The target is an Smr domain-containing protein, and the sequence used here may represent a single domain of it. The site is largely helical: a hydrophobic patch bordered by polar and mostly basic side chains, with a loop along one edge. The binder is a 64-residue minibinder that meets this surface mainly through its first two helices.

Target sequence: MGAVKVKEINLERGKPAVDEAMRKFVNELTTAKRMGFRALVVVHGYGSSGVGGTIKIALQSKLKEGSLRGVIRDYAGGEEWINCKRRFIEVCPQLKDFSTYVEGNRGLTVILLKS

Starting design: SLGGFSEKFFYVLGQVFRFARENDGRLSPEDVALARLLLEVYDLSPEEKAAIERVIERIYEASQ

Co-folded model of the target and the binder:
């Protein structure tokens, strides 16, 4: 049994404000990187049923900016997983165990960390 | 002054020192990227951000 390389993070529990969720994300990213995780499965929600849609937008906007190139290798929303899963699993094989959970799930984003 | 800097400032500054402590007194490029992200998400004043940026730069330059 090898070390666990995938960490699930929930940003929407407790219905936080978007900036509060983003602070949690950055702190969790820092911890995960320093503990040697290779990927994050980030639960943020989506749509109009609360703050989930706004958390998703803020998170993916930050990931898209490129300011994290030194820390993040790649990212994909669950709705994009069918098109990138082979590539992601090649980098982090343990993501295979999350594939059914992630695929098609618009409330999740998978993040590959740089080594 | 003590009254000019927030609890958020001291938290983020503490993280920068923690990153360095955990890396032999050095900041890796990854540590600098994470520190700057903390600066972005904690809604610090311009003065607070400038102060932390100076600390990051000094530690990073001392590592060269």

All structures and binding effects described here are model predictions, so experiments might show something different. Each mutant carries one substitution in the binder and is compared with the baseline, the best design up to that point.

## Alanine 35 to glycine

Ala35, in the binder's second helix, makes no steady contact with the target. Glycine here is predicted to leave binding about as tight as before, and the starting design remains the baseline. Gly35 also makes no steady contact, which may explain the tolerance, although binder Phe19 loses its packing against target Arg34.

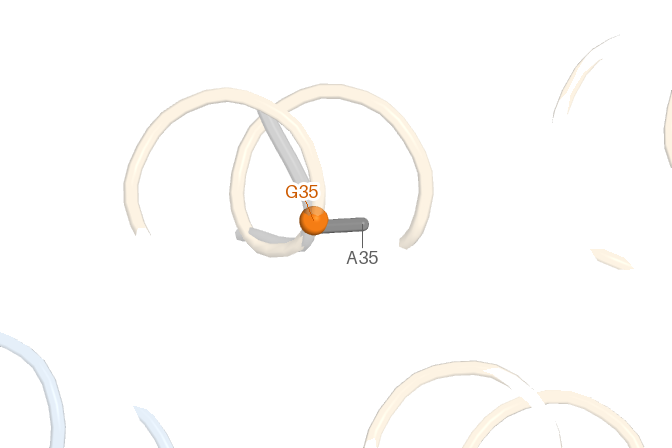
Alanine 35 to glycine, with the old residue in gray and the new in orange; target residues, otherwise blue, are too distant to be drawn. Throughout, dashed lines are the polar contacts of just the one model drawn; only those that persist from model to model count as bonds in the text.

## Leucine 37 to alanine

Leu37, in the second helix, rests against target Val26 and Leu68. For the alanine mutant, predicted affinity rises sharply, and it becomes the baseline. Ala37 retains only the Val26 contact, while target Arg34 gains packing from binder Arg18 and loses its salt bridge to binder Asp31. Leucine may be too bulky here, with a methyl group letting the helix settle more comfortably.

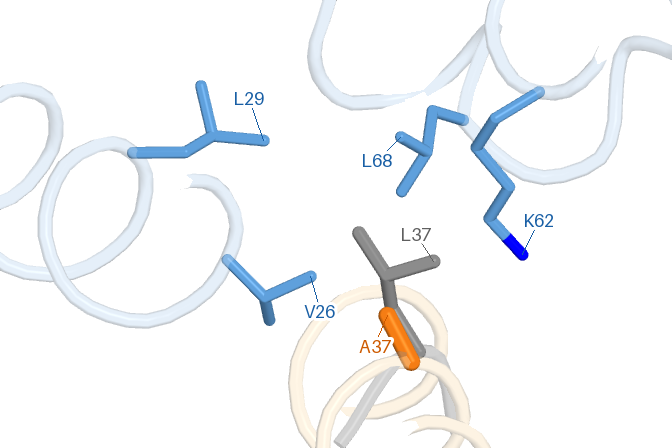
Leucine 37 to alanine, with target Val26, Leu29, Lys62 and Leu68.

## Tyrosine 11 to methionine

Tyr11, in the first helix, lies against target Asn27 and hydrogen bonds to it. Carrying methionine, the modelled complex appears less stable than the baseline. Met11 finds no steady partner, and the loss of the ring and its hydroxyl is the likely cost.

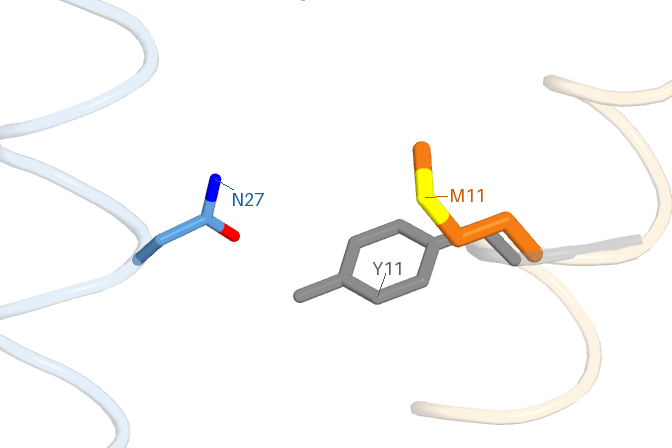
Tyrosine 11 to methionine, with target Asn27.

## Tyrosine 42 to isoleucine

Tyr42, in a binder loop, packs against target Arg23 and offers Asn27 another hydrogen bond. Predicted affinity after the change to isoleucine stands far below that of the baseline. The mutant cannot be placed reliably on the target, so its contacts are unknown, but a short, branched hydrocarbon could not supply the hydrogen bond.

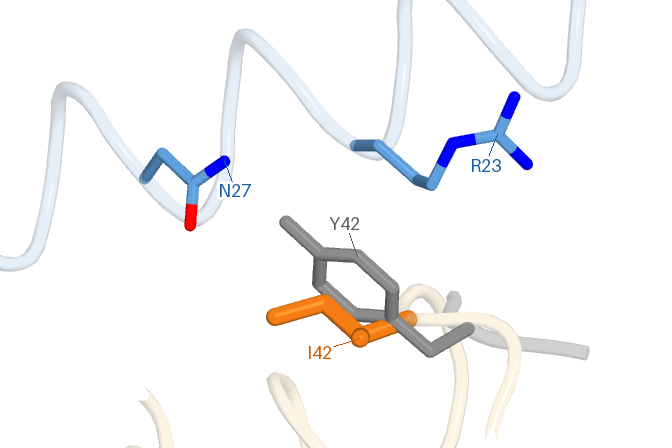
Tyrosine 42 to isoleucine, with target Arg23 and Asn27.

## Leucine 34 to alanine

Leu34 extends from the second helix to target Leu29, Thr30, Lys33 and Val71. Alanine is expected to leave the binder holding the target much less tightly. No dependable bound arrangement emerges, which suggests that leucine is a hydrophobic anchor that a methyl group cannot replace.

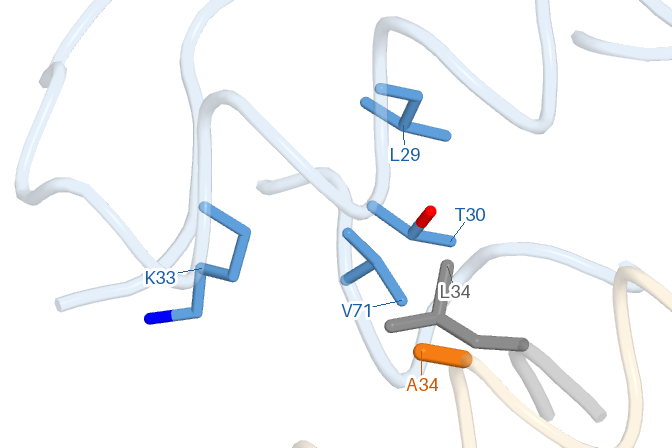
Leucine 34 to alanine, with target Leu29, Thr30, Lys33 and Val71.

## Tyrosine 11 to threonine

This substitution puts a small polar residue in place of the first-helix tyrosine that engages target Asn27. For this mutant, computed affinity falls steeply relative to the baseline. Thr11 makes no lasting contact, and binder Arg18 no longer packs against target Arg34. Threonine has a hydroxyl, but presumably holds it too near the backbone to reach Asn27.

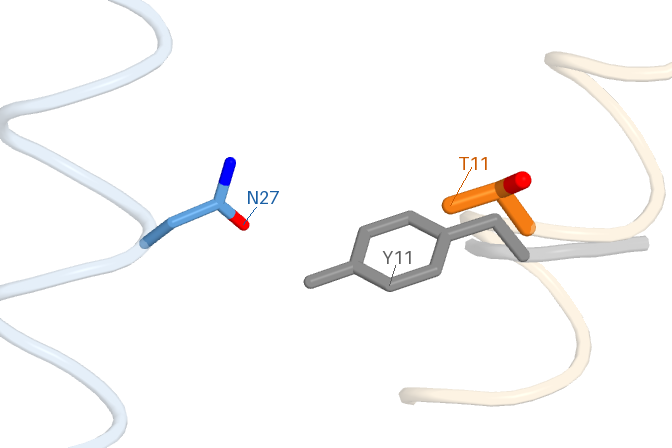
Tyrosine 11 to threonine, with target Asn27.

## Glutamate 30 to asparagine

In the baseline, Glu30 of the second helix lies against Gly70 in the target loop. With asparagine, the complex is predicted to be far less stable. Asn30 only grazes target Lys33, Gly70, Val71 and Ser115, so the loss of reach, of charge or of both may be responsible.

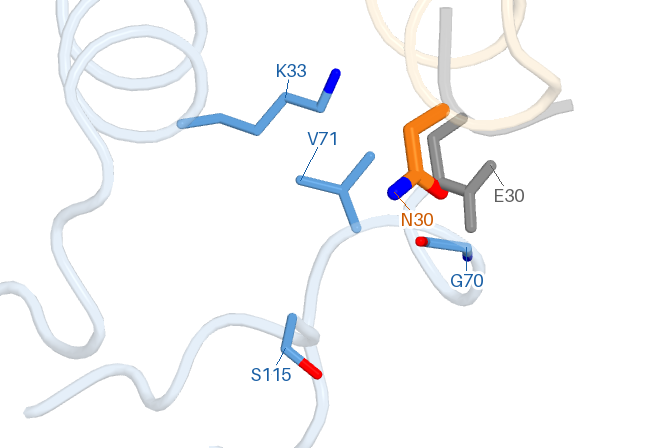
Glutamate 30 to asparagine, with target Lys33, Gly70, Val71 and Ser115.

## Tyrosine 11 to leucine

Leucine offers aliphatic bulk where Tyr11 packs against and hydrogen bonds to target Asn27. Modelled affinity after this substitution stands below that of the baseline. Leu11 has no steady contact, and binder Arg18 again loses its packing with target Arg34. As with methionine, hydrophobicity alone seems unable to replace the interaction with Asn27.

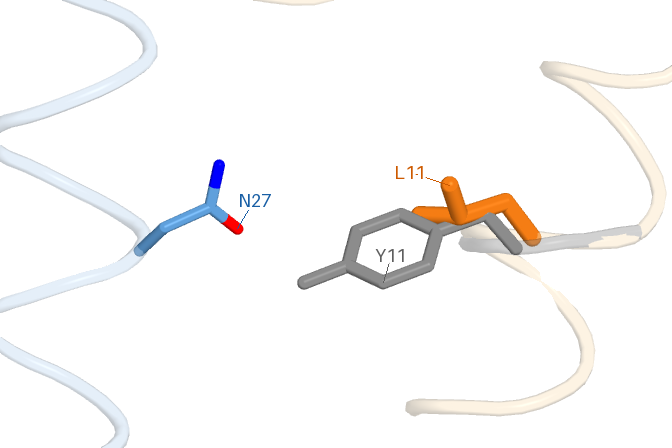
Tyrosine 11 to leucine, with target Asn27.

## Glutamate 40 to aspartate

Glu40, in the second helix, forms a salt bridge with target Lys62 while lying near the like-charged Glu65. Aspartate probably leaves predicted binding just as tight, and it is not adopted. Asp40 keeps both charged neighbors, a plausible reason for the even result. Elsewhere, target Arg34 gains bonds to binder Phe19 and Asp31 but loses Arg18 packing, and binder Val41 loses a backbone hydrogen bond to target Arg23.

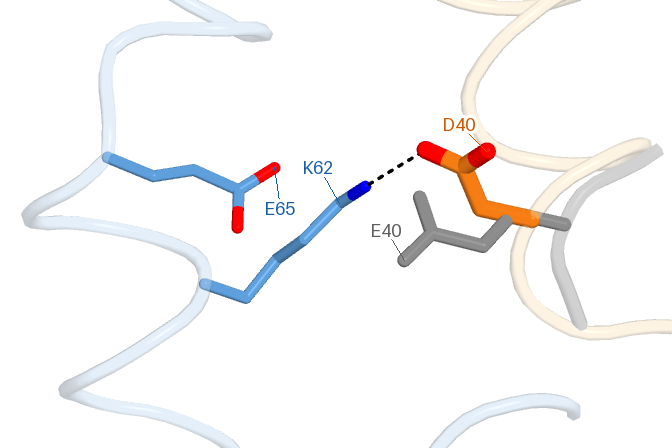
Glutamate 40 to aspartate, with target Lys62 and Glu65.

## Glutamate 22 to glutamine

Glu22, in the first helix, forms a salt bridge with target Arg34. For the glutamine mutant, predicted affinity stays about level, and the baseline is unchanged. Gln22 packs against Arg34, and binder Leu38 gains contact with target Thr30. The charge pair therefore seems dispensable, or is offset by this packing.

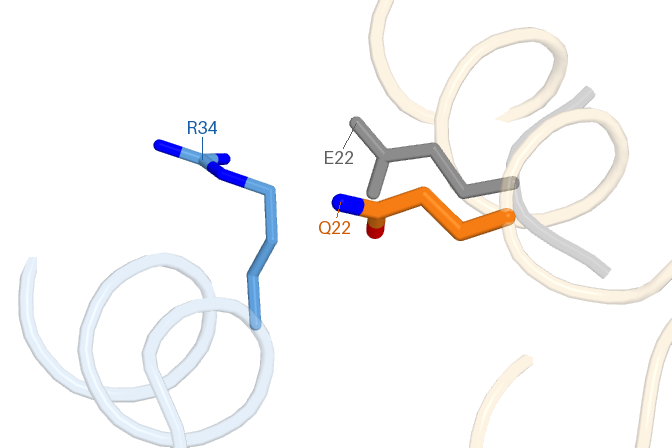
Glutamate 22 to glutamine, with target Arg34.

## Tyrosine 42 to histidine

Histidine brings a smaller aromatic ring to the loop position that meets target Arg23 and Asn27. Carrying it, the computed complex appears less stable than the baseline. His42 preserves both the packing and the hydrogen bond, which may be why it costs less than isoleucine. Its own contacts do not explain the decline, though binder Leu34 loses touch with target Thr30.

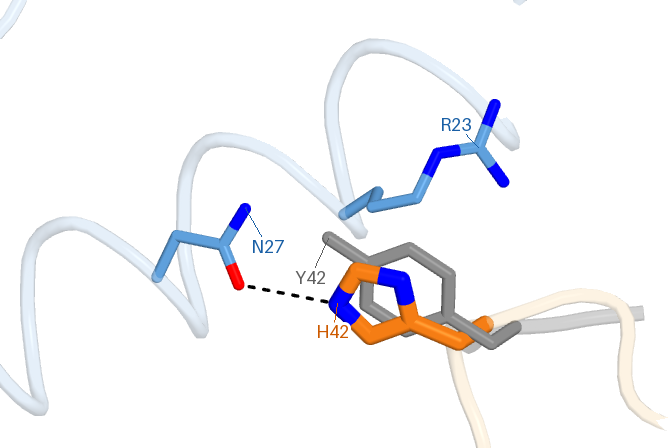
Tyrosine 42 to histidine, with target Arg23 and Asn27.

## Glutamine 15 to valine

Gln15, in the first helix, hydrogen bonds to target Arg34 in the baseline. Affinity after the change to valine is predicted to be lower. Val15 merely brushes target Thr30, and the likely cause is that its short, nonpolar side chain cannot accept a hydrogen bond from arginine.

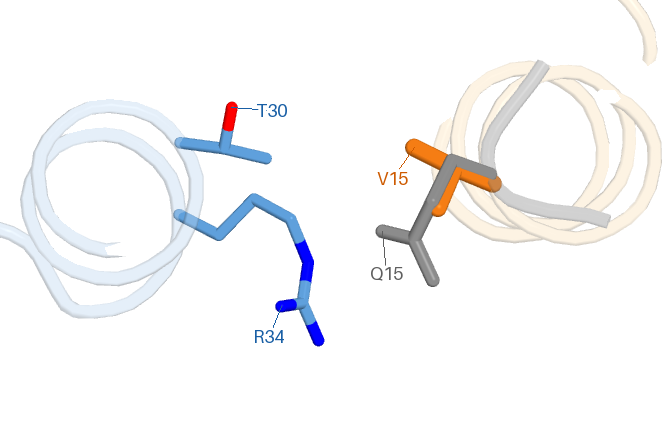
Glutamine 15 to valine, with target Thr30 and Arg34.

## Leucine 38 to isoleucine

Leu38, in the second helix, sits against target Val26. Its isomer isoleucine is predicted to leave binding much weaker. Ile38 still meets Val26, but binder Tyr11 loses both its hydrogen bond and its packing with target Asn27. Branching nearer the backbone may shift the binder's helices enough to disturb that interaction.

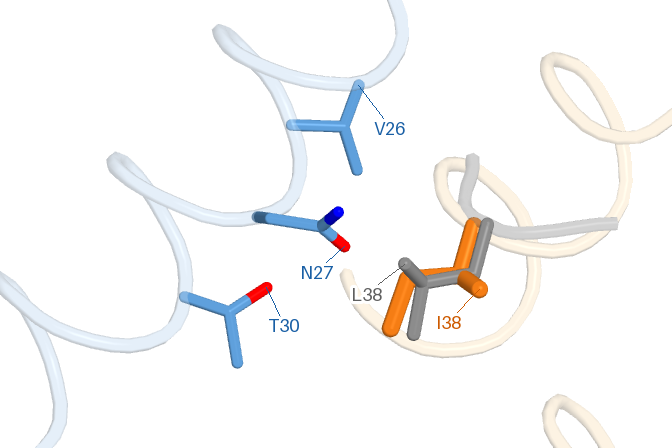
Leucine 38 to isoleucine, with target Val26, Asn27 and Thr30.

## Glutamate 30 to aspartate

Aspartate keeps the charge of Glu30 but shortens the side chain that reaches target Gly70. For this mutant, modelled affinity falls far below the baseline. Asp30 instead packs against target Lys33 and forms a salt bridge with it, so charge alone appears insufficient. Aspartate and asparagine are both shorter than glutamate and less suited to a helix, and either property could account for the two results.

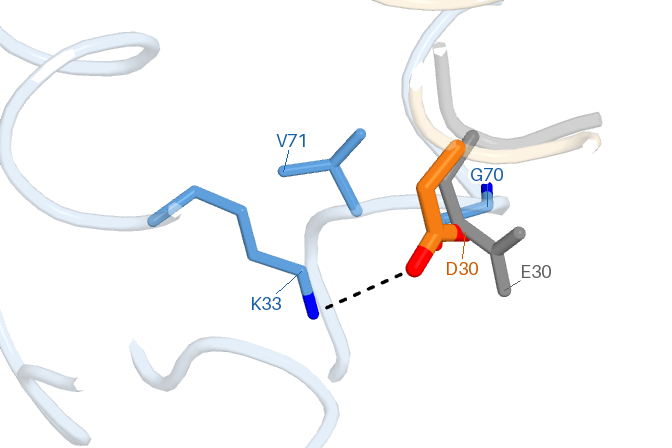
Glutamate 30 to aspartate, with target Lys33, Gly70 and Val71.

## Alanine 33 to asparagine

Binder Ala33, in the second helix, makes only glancing contact with target Ser67, Leu68 and Val71. Carrying asparagine, the modelled complex appears about as stable as the baseline, which is retained. Asn33 likewise skims the target loop, at Ser67, Gly70 and Val71. It seems to add little, and the contacts gained and lost elsewhere apparently balance.

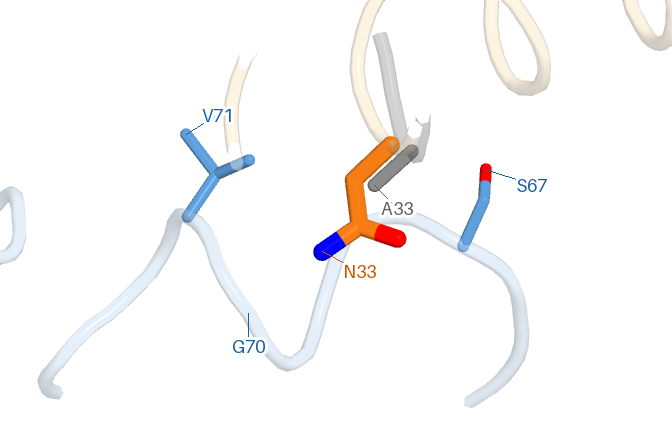
Alanine 33 to asparagine, with target Ser67, Gly70 and Val71.

## Alanine 33 to isoleucine

Isoleucine places a larger hydrophobic group where Ala33 scarcely reaches the target loop. Predicted affinity after this substitution stands above that of the baseline, and the mutant, which also carries Ala37, takes its place. Ile33 packs against target Leu68, Gly70 and Val71, probably burying nonpolar surface that alanine and asparagine leave uncovered. Target Arg34 also trades binder Arg18 packing for bonds to Phe19 and Asp31, but the same exchange accompanies asparagine without benefit.

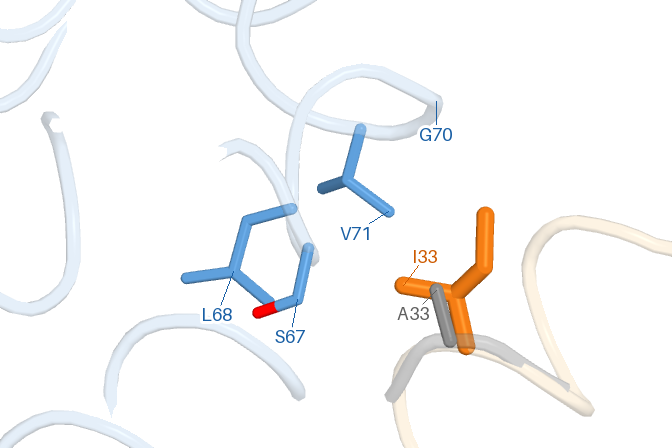
Alanine 33 to isoleucine, with target Ser67, Leu68, Gly70 and Val71.

## Glutamate 40 to aspartate alongside Ile33

In the new baseline, Glu40 still pairs with target Lys62 and lies near Glu65. Aspartate is again expected to leave binding about as tight, and glutamate stays. Asp40 reproduces both the salt bridge and the nearby like charge, suggesting that the length of the acid matters little here.

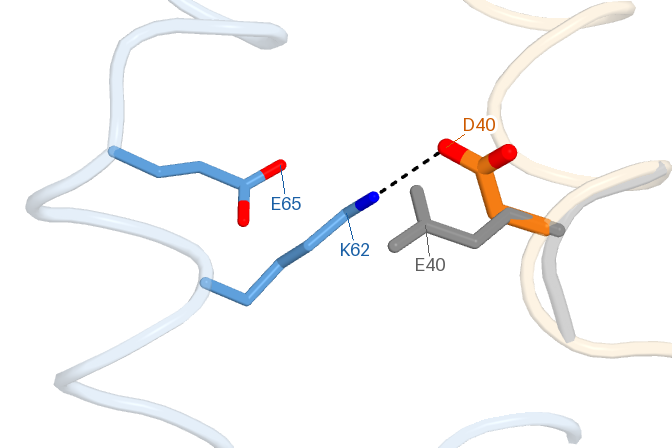
Glutamate 40 to aspartate in the Ile33 design, with target Lys62 and Glu65.

## The resulting interface

The best design carries leucine 37 to alanine and alanine 33 to isoleucine. It is predicted to bind far better than the starting design, and its interface is modelled with confidence.

Final design: SLGGFSEKFFYVLGQVFRFARENDGRLSPEDVILARALLEVYDLSPEEKAAIERVIERIYEASQ

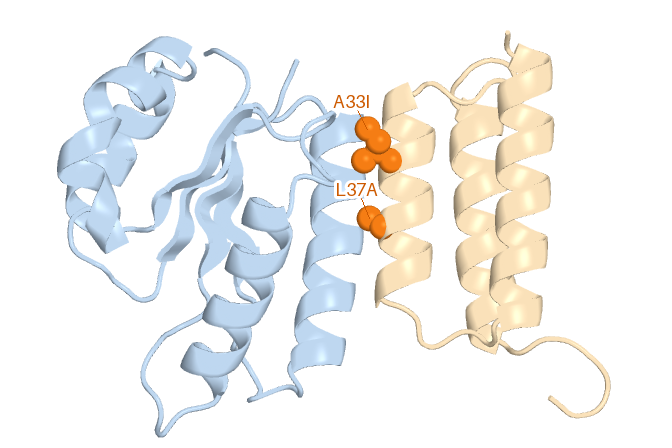
The final complex, with the target in pale blue, the binder in pale orange and the substituted Ile33 and Ala37 side chains as orange spheres.

The predictions favor a second helix whose hydrophobic face is closely fitted to the target. This means isoleucine at binder position 33 against the target loop, leucine at 34 against Leu29, Thr30 and Val71, and a small residue at 37 beside leucine at 38, both against Val26. Around this core they favor tyrosines at 11 and 42 to hydrogen bond with target Asn27, glutamine over valine at 15, and the full length of glutamate at 30.

There is more latitude at binder positions 22, 35 and 40, which accept glutamine, glycine and aspartate respectively with little predicted effect. The changes that the predictions argue against are leucine's bulk at 37, truncation at 34, isoleucine's branching at 38, shorter side chains at 30 and the replacement of either interface tyrosine.